The target was HsaB, the reductase subunit of a flavin-dependent monooxygenase from Alphaproteobacteria.

Target sequence: MLDNVPFDPRALRNAFGRFASGITVVSLTDDQDRPTGVTVSSFSSLSLDPPLCLFSLGKTQASRKWIESGAGFNVNILGHGQSAAAWQFAKPLEDKFEGLDWFPGRNGLPVIAGALCHFECTKWNLYDGGDHVIVVGHIEHFIEGDGDPLVFYRGKMATVAE

Starting minibinder: GLEELLEALEELLSEMKANGGRGLSELEARRLRLIEPEDLGNPETLDEVYQLGREAAREDPEVAARARRAERALEAFIRDEEREARRRRRR

Folding the sequences together gives this model.
């Protein structure tokens, strides 16, 4: 007989939090062509040839359906002065961009003004990841900006120190 | 501020857990059980909590009331964050 001892989910989550990350907003349009987005801390580079990036979304996240059904999305790397933008997308409102400064990218999808960098992506592939979906984007265009990052570490927003 | 937001979210989370996640799918109920108060500092988790609350509110007026309170607290918190960011930029 094999015994399985489940991980304590709190302990595992805390262990994941030891890995500092940036914060991004994935921006796109909903089924009524309204600007929308989701804040994620799971963004990663993947490949230079072809140029790919990835992030994951919880399967219970409402924005997942528009990522899965849409033709593309933008990834916006947030600067340390943009913590309000990171929280904005947690609002359960129809207009998640209310009060944010944004403009359309080359792909016509929303770009968060003042981001450190943004990537304009088409959907490359989706993979099952347990309670998440892994979204892989093909990078069609990107623009770099300046500034220090908004950092996520051990469940808290932070910035880099000198 | 942040304390008012966290209190409102903890009340929402507690209410949903007290009714066993009624109105939620099996996947949603399993996710709810994994969310703890210390996770509420993560915007991605807040997004999930509000979505779960919206689903549960269909069958539970107490959840609906707490969700609306938490929404107002978040809006106030964001306004505070924007004011702080502007003050720092003037320096």
């Amino acid at each position: 007989m094999l015994d399985n001892v489940p991980f304590d989910p709190r302990a595992l989550r805390n262990a994941f939090g030891r890995f500092a990350s940036g914060i991004t907003v994935v921006s796109l349009t909903d089924d009524q062509d309204r600007p929308t987005g989701v804040t994620v801390s799971s963004f990663s580079s993947l490949s230079l040839d072809p140029p790919l990036c990835l992030f994951s979304l919880g399967k219970t996240q409402a924005s997942r359906k528009w990522i899965e059904s849409g033709a593309g999305f933008n990834v916006n790397i947030l600067g340390h002065g943009q913590s309000a933008a990171a929280w904005q997308f947690a609002k359960p409102l129809e207009d998640k961009f209310e009060g944010l400064d944004w403009f359309p990218g080359r792909n016509g999808l929303p770009v968060i003004a003042g981001a450190l960098c943004h990537f304009e992506c088409t959907k490359w592939n989706l993979y099952d990841g347990g309670d998440h979906v892994i979204v892989v984007g093909h990078i069609e265009h990107f623009i770099e900006g300046d500034g220090d990052p908004l950092v996520f570490y051990r469940g808290k927003m932070a910035t880099v120190a000198e | 501020g942040l304390e008012e937001l966290l209190e409102a979210l903890e009340e929402l989370l507690s209410e949903m857990k007290a009714n066993g996640g009624r109105g939620l799918s099996e996947l949603e109920a399993r996710r709810l059980r994994l969310i703890e108060p210390e996770d509420l500092g993560n915007p991605e988790t807040l997004d999930e909590v509000y979505q779960l609350g919206r689903e549960a509110a269909r069958e539970d007026p107490e959840v609906a009331a707490r969700a609306r309170r938490a929404e107002r607290a978040l809006e106030a918190f964001i306004r505070d964050e924007e004011r702080e960011a502007r003050r720092r930029r003037r320096r």

All structures and binding effects here came from computation, not measurement.

Trial 1 combined L34Q and L52F. Binder Leu34 lay against target Pro9 and hydrogen-bonded through its backbone to Arg13; Leu52 had no steady contact. Versus the starting design, the variant was predicted to be much the stronger binder, and it became the working design. Gln34 kept only the backbone bond, while Phe52 reached target Thr60. The added packing may have helped, though neither substitution was tested alone.

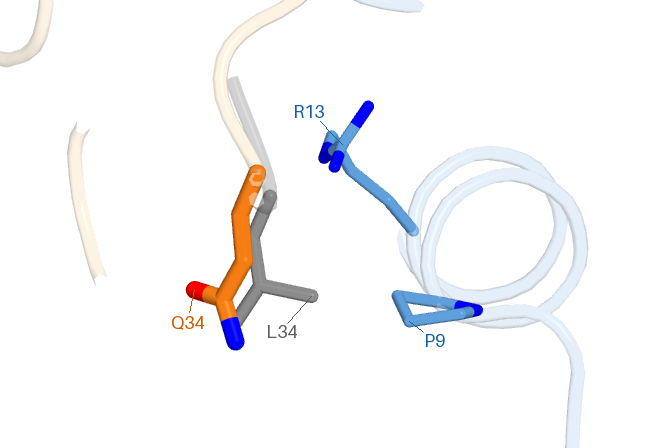
L34Q near target Pro9 and Arg13, with the old side chain gray, the new one orange and target residues blue. Here and below, any dashes link polar atoms that lie close in one sampled model; the text counts only contacts that most of the models share.

Trial 2 made Q34N and E48A. Binder Gln34 bonded to target Arg13, and Glu48 hydrogen-bonded to target Thr60 and rested on Gln61. With these engineered in, the target was expected to find the binder a far looser partner. Asn34 kept its bond, but Ala48 lost both contacts, making that truncation the likelier cause.

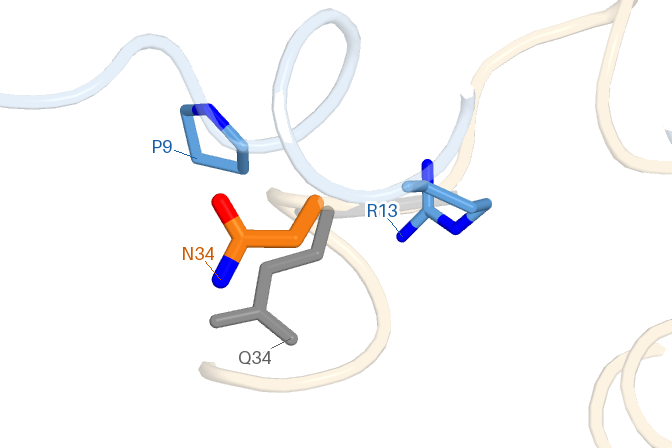
Q34N near target Pro9 and Arg13.

Trial 3 made Y50F, R68E and R88E. Binder Tyr50 covered target Ala90 and Pro92; neither arginine made steady contact. The set seemed to help predicted binding and was carried forward. Phe50 stayed on Pro92, and the glutamates made no steady contact. Dropping a hydroxyl beside a nonpolar patch, or shifting the overall charge, could have contributed.

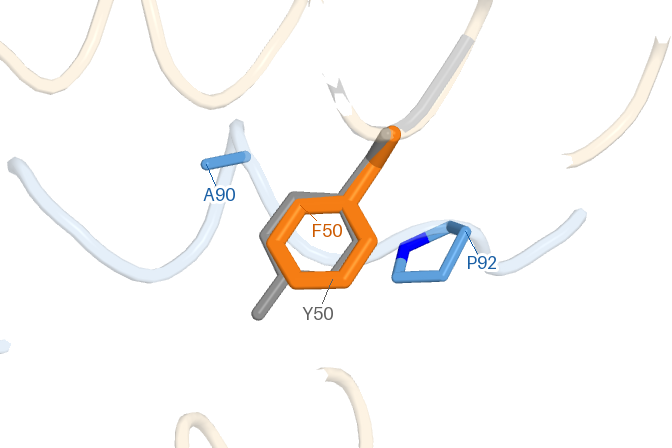
Y50F beside target Ala90 and Pro92.

Trial 4 made E28D, E48L and R89K. Binder Glu28 rested on target Thr60, Glu48 engaged Thr60 and Gln61, and Arg89 grazed target Gly81. Following these substitutions, the modelled complex was less stable. Asp28 hardly reached Thr60, and Lys89 made no steady contact. Leu48 still packed but could not hydrogen-bond, suggesting that bulk alone was insufficient there.

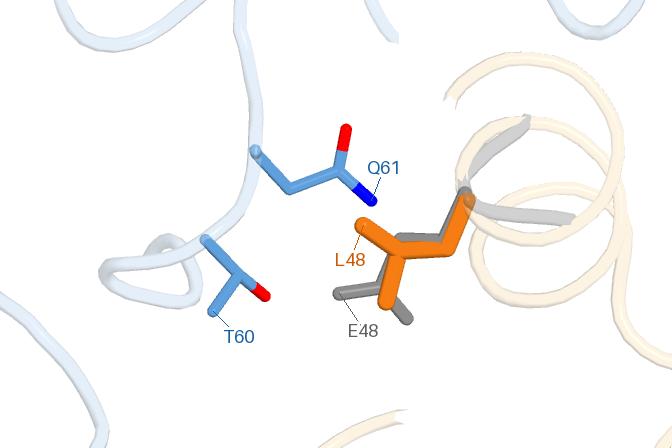
E48L beside target Thr60 and Gln61.

Trial 5 made E38A, P43R and E48N. Binder Glu38 formed salt bridges with target Arg10 and Arg13, Pro43 nestled among target Thr39, Ala86, Trp87 and Met157, and Glu48 bonded to Thr60. Versus the working design, this was probably a much weaker binder. Ala38 lost the bridges and Asn48 only brushed Thr60. Arg43 bonded to Thr39 and the Ala86 backbone but left Trp87 and Met157, plausibly a poor trade for proline's compact fit.

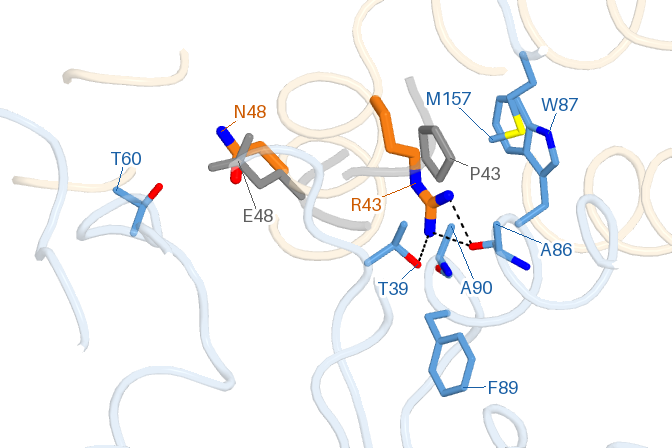
P43R and E48N among target Thr39, Thr60, Ala86, Trp87 and Met157.

Trial 6 paired E38D with E82A. Binder Glu38 bridged target Arg10 and Arg13, and Glu82 lay on target Ala84. The target was predicted to find this an essentially unchanged partner, so the working design stayed. Asp38 retained the Arg10 bridge, which apparently sufficed, and Ala82 only skimmed Ala84.

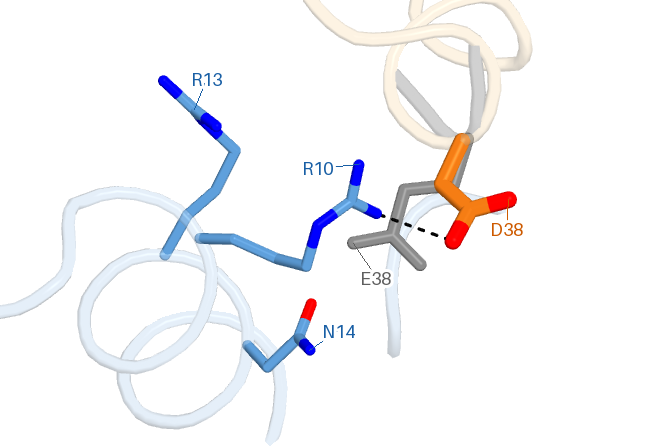
E38D near target Arg10, Arg13 and Asn14.

Trial 7 made D47G and L74V. Binder Asp47 touched target Ala90 and paired with Lys96; Leu74 covered target Ala90 and Lys91. The pair seemed to hurt predicted binding. Gly47 lost the salt bridge, and Val74 kept only Lys91. Either loss could have mattered, as could glycine's tendency to loosen a helix.

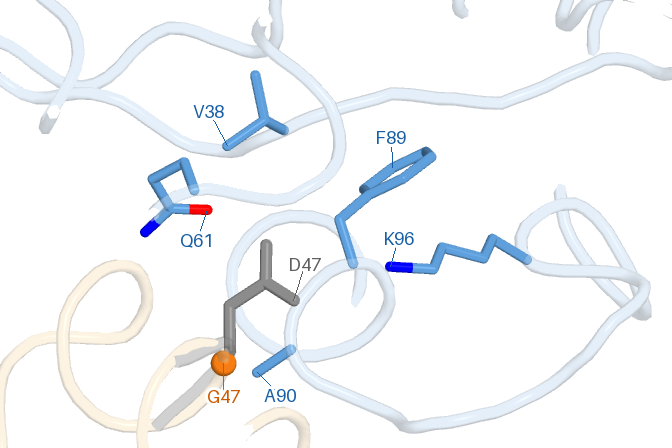
D47G near target Ala90 and Lys96.

Trial 8 made E38K and E71P. Binder Glu38 paired with target Arg10 and Arg13, and Glu71 rested on target Pro92. Afterwards, the computed complex was far less stable. Lys38 hydrogen-bonded to target Asn14 instead, and Pro71 still touched Pro92. A positive charge near the arginines and a proline within a helix were both plausible liabilities.

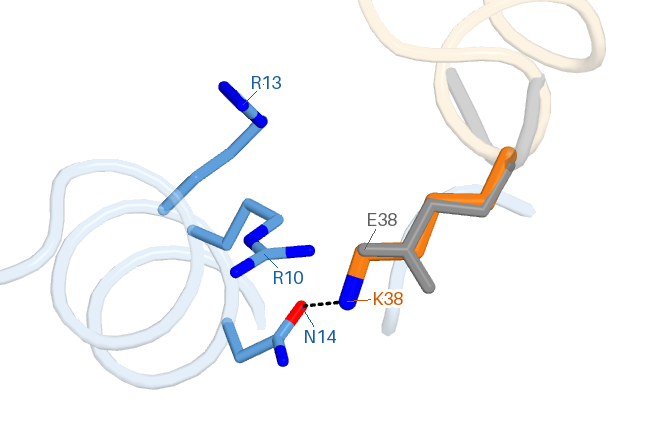
E38K near target Arg10, Arg13 and Asn14.

Trial 9 made E44Q and I78W. Binder Glu44 lay on target Val40 and bonded through its backbone to Gln61; Ile78 contacted target Trp87 and Lys91. Against the working design, the variant was predicted to bind much more weakly. Gln44 bonded to the target's Thr39 backbone and touched Gln61. Trp78 packed against target Ala84 and Lys91, and both it and binder Phe77 were off Trp87, suggesting that the large ring disrupted this patch.

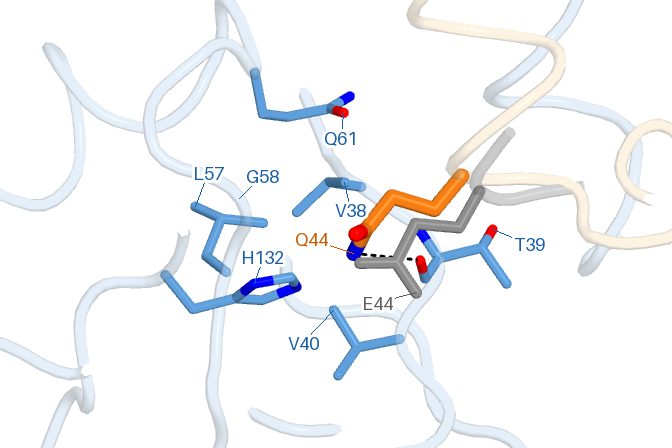
E44Q near target Thr39, Val40 and Gln61.

Trial 10 paired E44Q with L46A. Binder Glu44 contacted target Val40 and Gln61, and Leu46 leaned on target Trp87. The target was expected to find this a tighter partner, and it became the working design. Gln44 packed against target Thr39 and Val40 and hydrogen-bonded to Gln61. Ala46 still touched Trp87, now joined by binder Leu5 and Leu74, so the smaller residue may have allowed closer seating. This result also pointed to I78W as the likelier problem in trial 9.

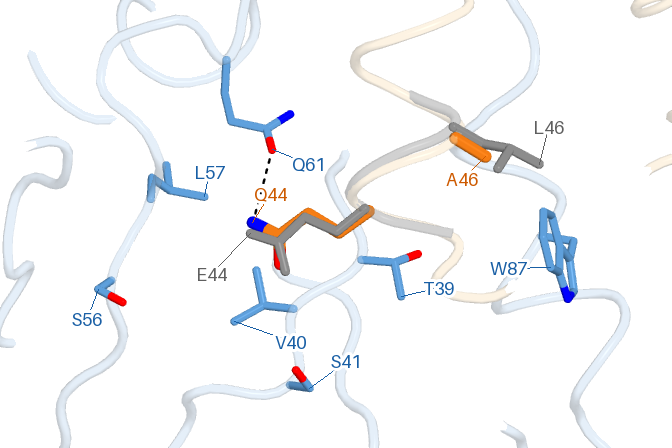
E44Q and L46A with target Thr39, Val40, Gln61 and Trp87.

Trial 11 made E38D and A65R. Binder Glu38 bridged target Arg10, while Ala65 had no steady contact. The pair seemed not to matter for predicted binding and was not kept. Asp38 preserved the bridge and Arg65 stayed clear of the target. Binder Glu36 lost its own Arg10 bridge without evident cost.

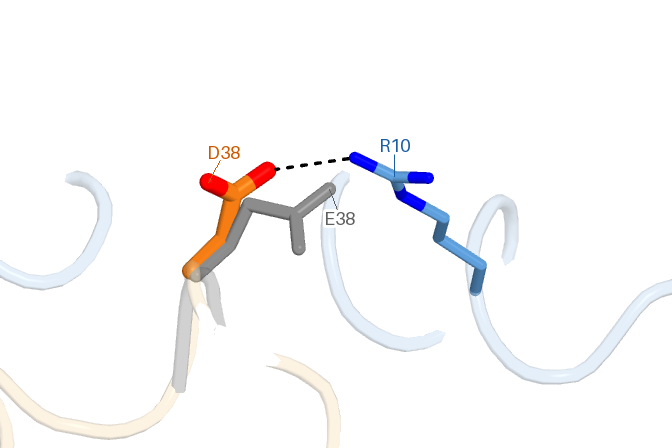
E38D beside target Arg10.

Trial 12 made L40F and D47Q. Binder Leu40 grazed target Trp87, and Asp47 touched target Ala90 and paired with Lys96. Following these substitutions, the modelled complex was less stable. Phe40 still only grazed Trp87. Gln47 packed against target Phe89 and Ala90 and bonded to the Phe89 backbone, but lost the salt bridge. As in trial 7, the negative charge appeared worth keeping.

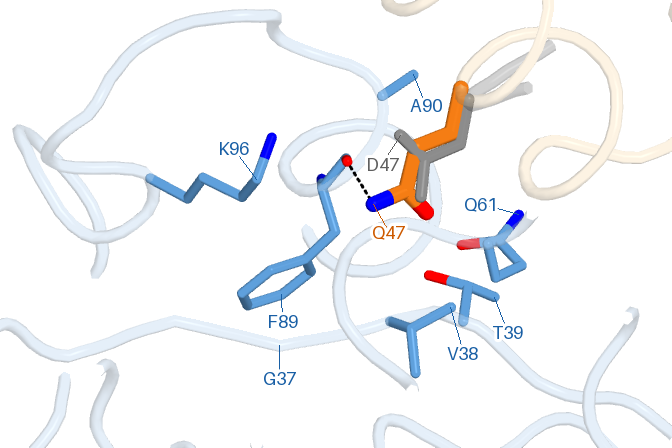
D47Q near target Phe89, Ala90 and Lys96.

Trial 13 made Q44M, F77W and E82Y. Binder Gln44 engaged target Thr39, Val40 and Gln61, Phe77 lay on target Trp87, and Glu82 brushed target Ala84. Versus the working design, this was probably a far weaker binder. The complex could not be modelled reliably, so no contacts were available to explain the result.

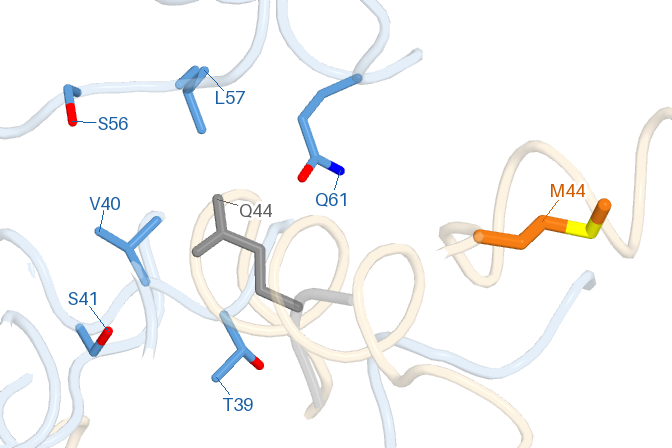
Q44M, with the variant laid onto the earlier design's pose, near target Thr39, Val40 and Gln61.

Trial 14 made A29R, E38D and F77N. Binder Ala29 had no steady contact, Glu38 bridged target Arg10, and Phe77 lay on target Trp87. The target was predicted to find this about as good a partner, and the working design stayed. Arg29 made no steady contact, and Asp38 bridged target Arg10 and Arg13. Asn77 scarcely reached Trp87 and binder Ala46 left it, but binder Leu2 gained contact there, perhaps compensating.

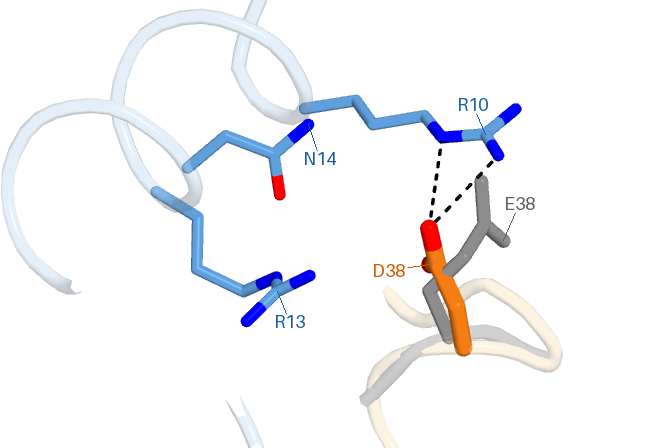
E38D near target Arg10, Arg13 and Asn14.

Trial 15 made I78L and E81A. Binder Ile78 contacted target Trp87 and Lys91; Glu81 hydrogen-bonded to target Ser83 and rested on Ala84. The pair seemed to hurt predicted binding. Leu78 touched target Ala84, Gln88 and Lys91 but left Trp87, as did binder Leu74, and Ala81 lost the hydrogen bond. Isoleucine's shape, the Ser83 bond or both may have mattered.

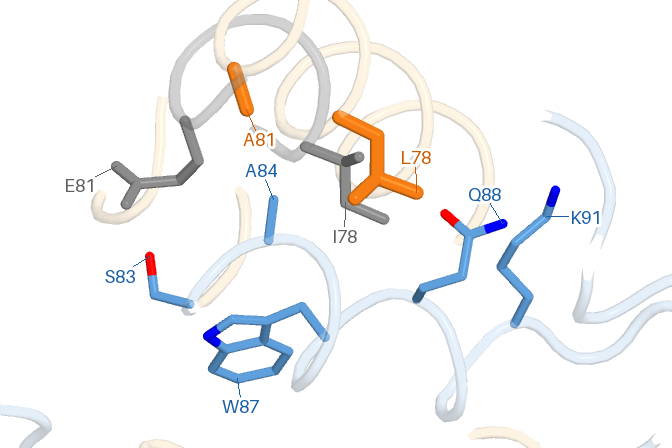
I78L and E81A among target Ser83, Ala84, Trp87, Gln88 and Lys91.

Trial 16 made L40A, Q51D and F52R. Binder Leu40 skimmed target Trp87, Gln51 bonded to the target backbone at Thr60 and Ala62, and Phe52 covered Thr60. The resulting complex was computed to be less stable. Ala40 still skimmed Trp87. Asp51, shorter and unable to donate hydrogen bonds from its side chain, lost both bonds. Arg52 bonded to the Thr60 backbone, but binder Glu48 lost its bond to that residue, so the grip on this loop probably suffered.

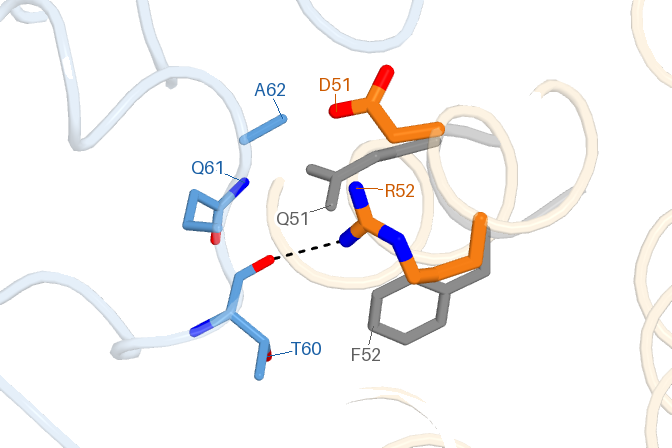
Q51D and F52R beside target Thr60, Gln61 and Ala62.

Trial 17 made L27Y and A46L. Binder Leu27 lay against target Lys59 and Thr60, and Ala46 against target Trp87. Versus the working design, the variant was predicted to be much the weaker binder. Both new residues kept those partners, but binder Leu5 left Trp87, Glu28 left Thr60 and Gln44 left target Thr39. Extra bulk at either site may have shifted the binder's seating.

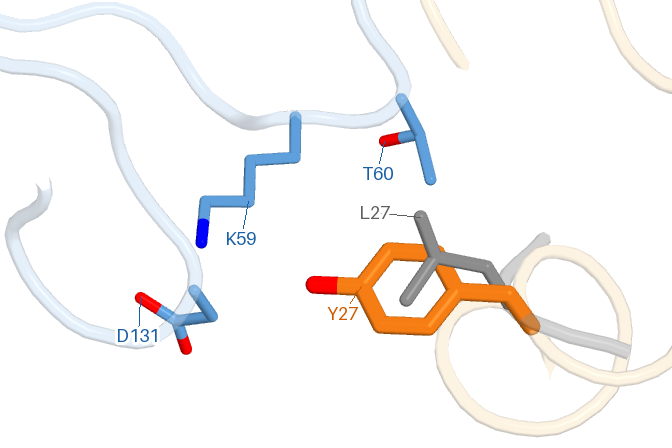
L27Y near target Lys59, Thr60 and Asp131.

The best design overall came from trial 10. It carried L34Q, E44Q, L46A, Y50F, L52F, R68E and R88E, and was predicted to bind far better than the start, with a confidently modelled interface.

Final sequence: GLEELLEALEELLSEMKANGGRGLSELEARRLRQIEPEDLGNPQTADEVFQFGREAAREDPEVAARAERAERALEAFIRDEEREARRERRR

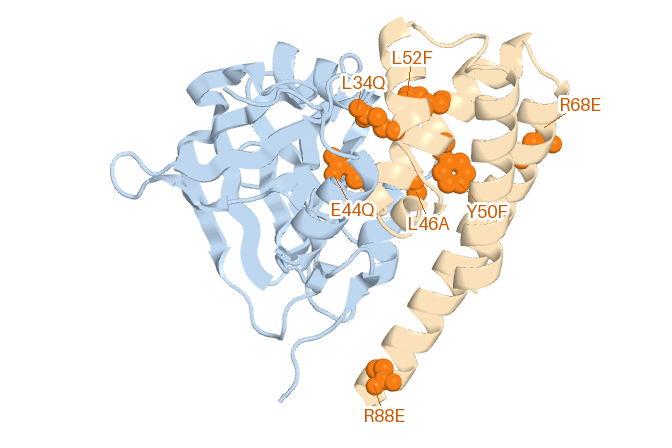
The whole final complex, with the target pale blue, the binder pale orange and side chains that differ from the start as orange spheres.

The predictions favored closely fitted nonpolar side chains around target Trp87, Ala90 and Pro92: binder Pro43, a small Ala46, Phe50, Leu74 and Ile78, with Phe77 apparently more dispensable. Along target Lys59 to Ala62, they favored hydrogen bonds from binder Gln44, Glu48 and Gln51, flanked by packing from Leu27 and Phe52. They also favored acids at binder position 38 (glutamate or aspartate) facing target Arg10, at 47 facing Lys96, and possibly at 81 beside Ser83. They weighed against removing or reversing those charges, adding bulk at binder positions 27, 43, 46 or 78, and putting glycine or proline mid-helix. Because substitutions always came in groups, each single-position preference remained an inference.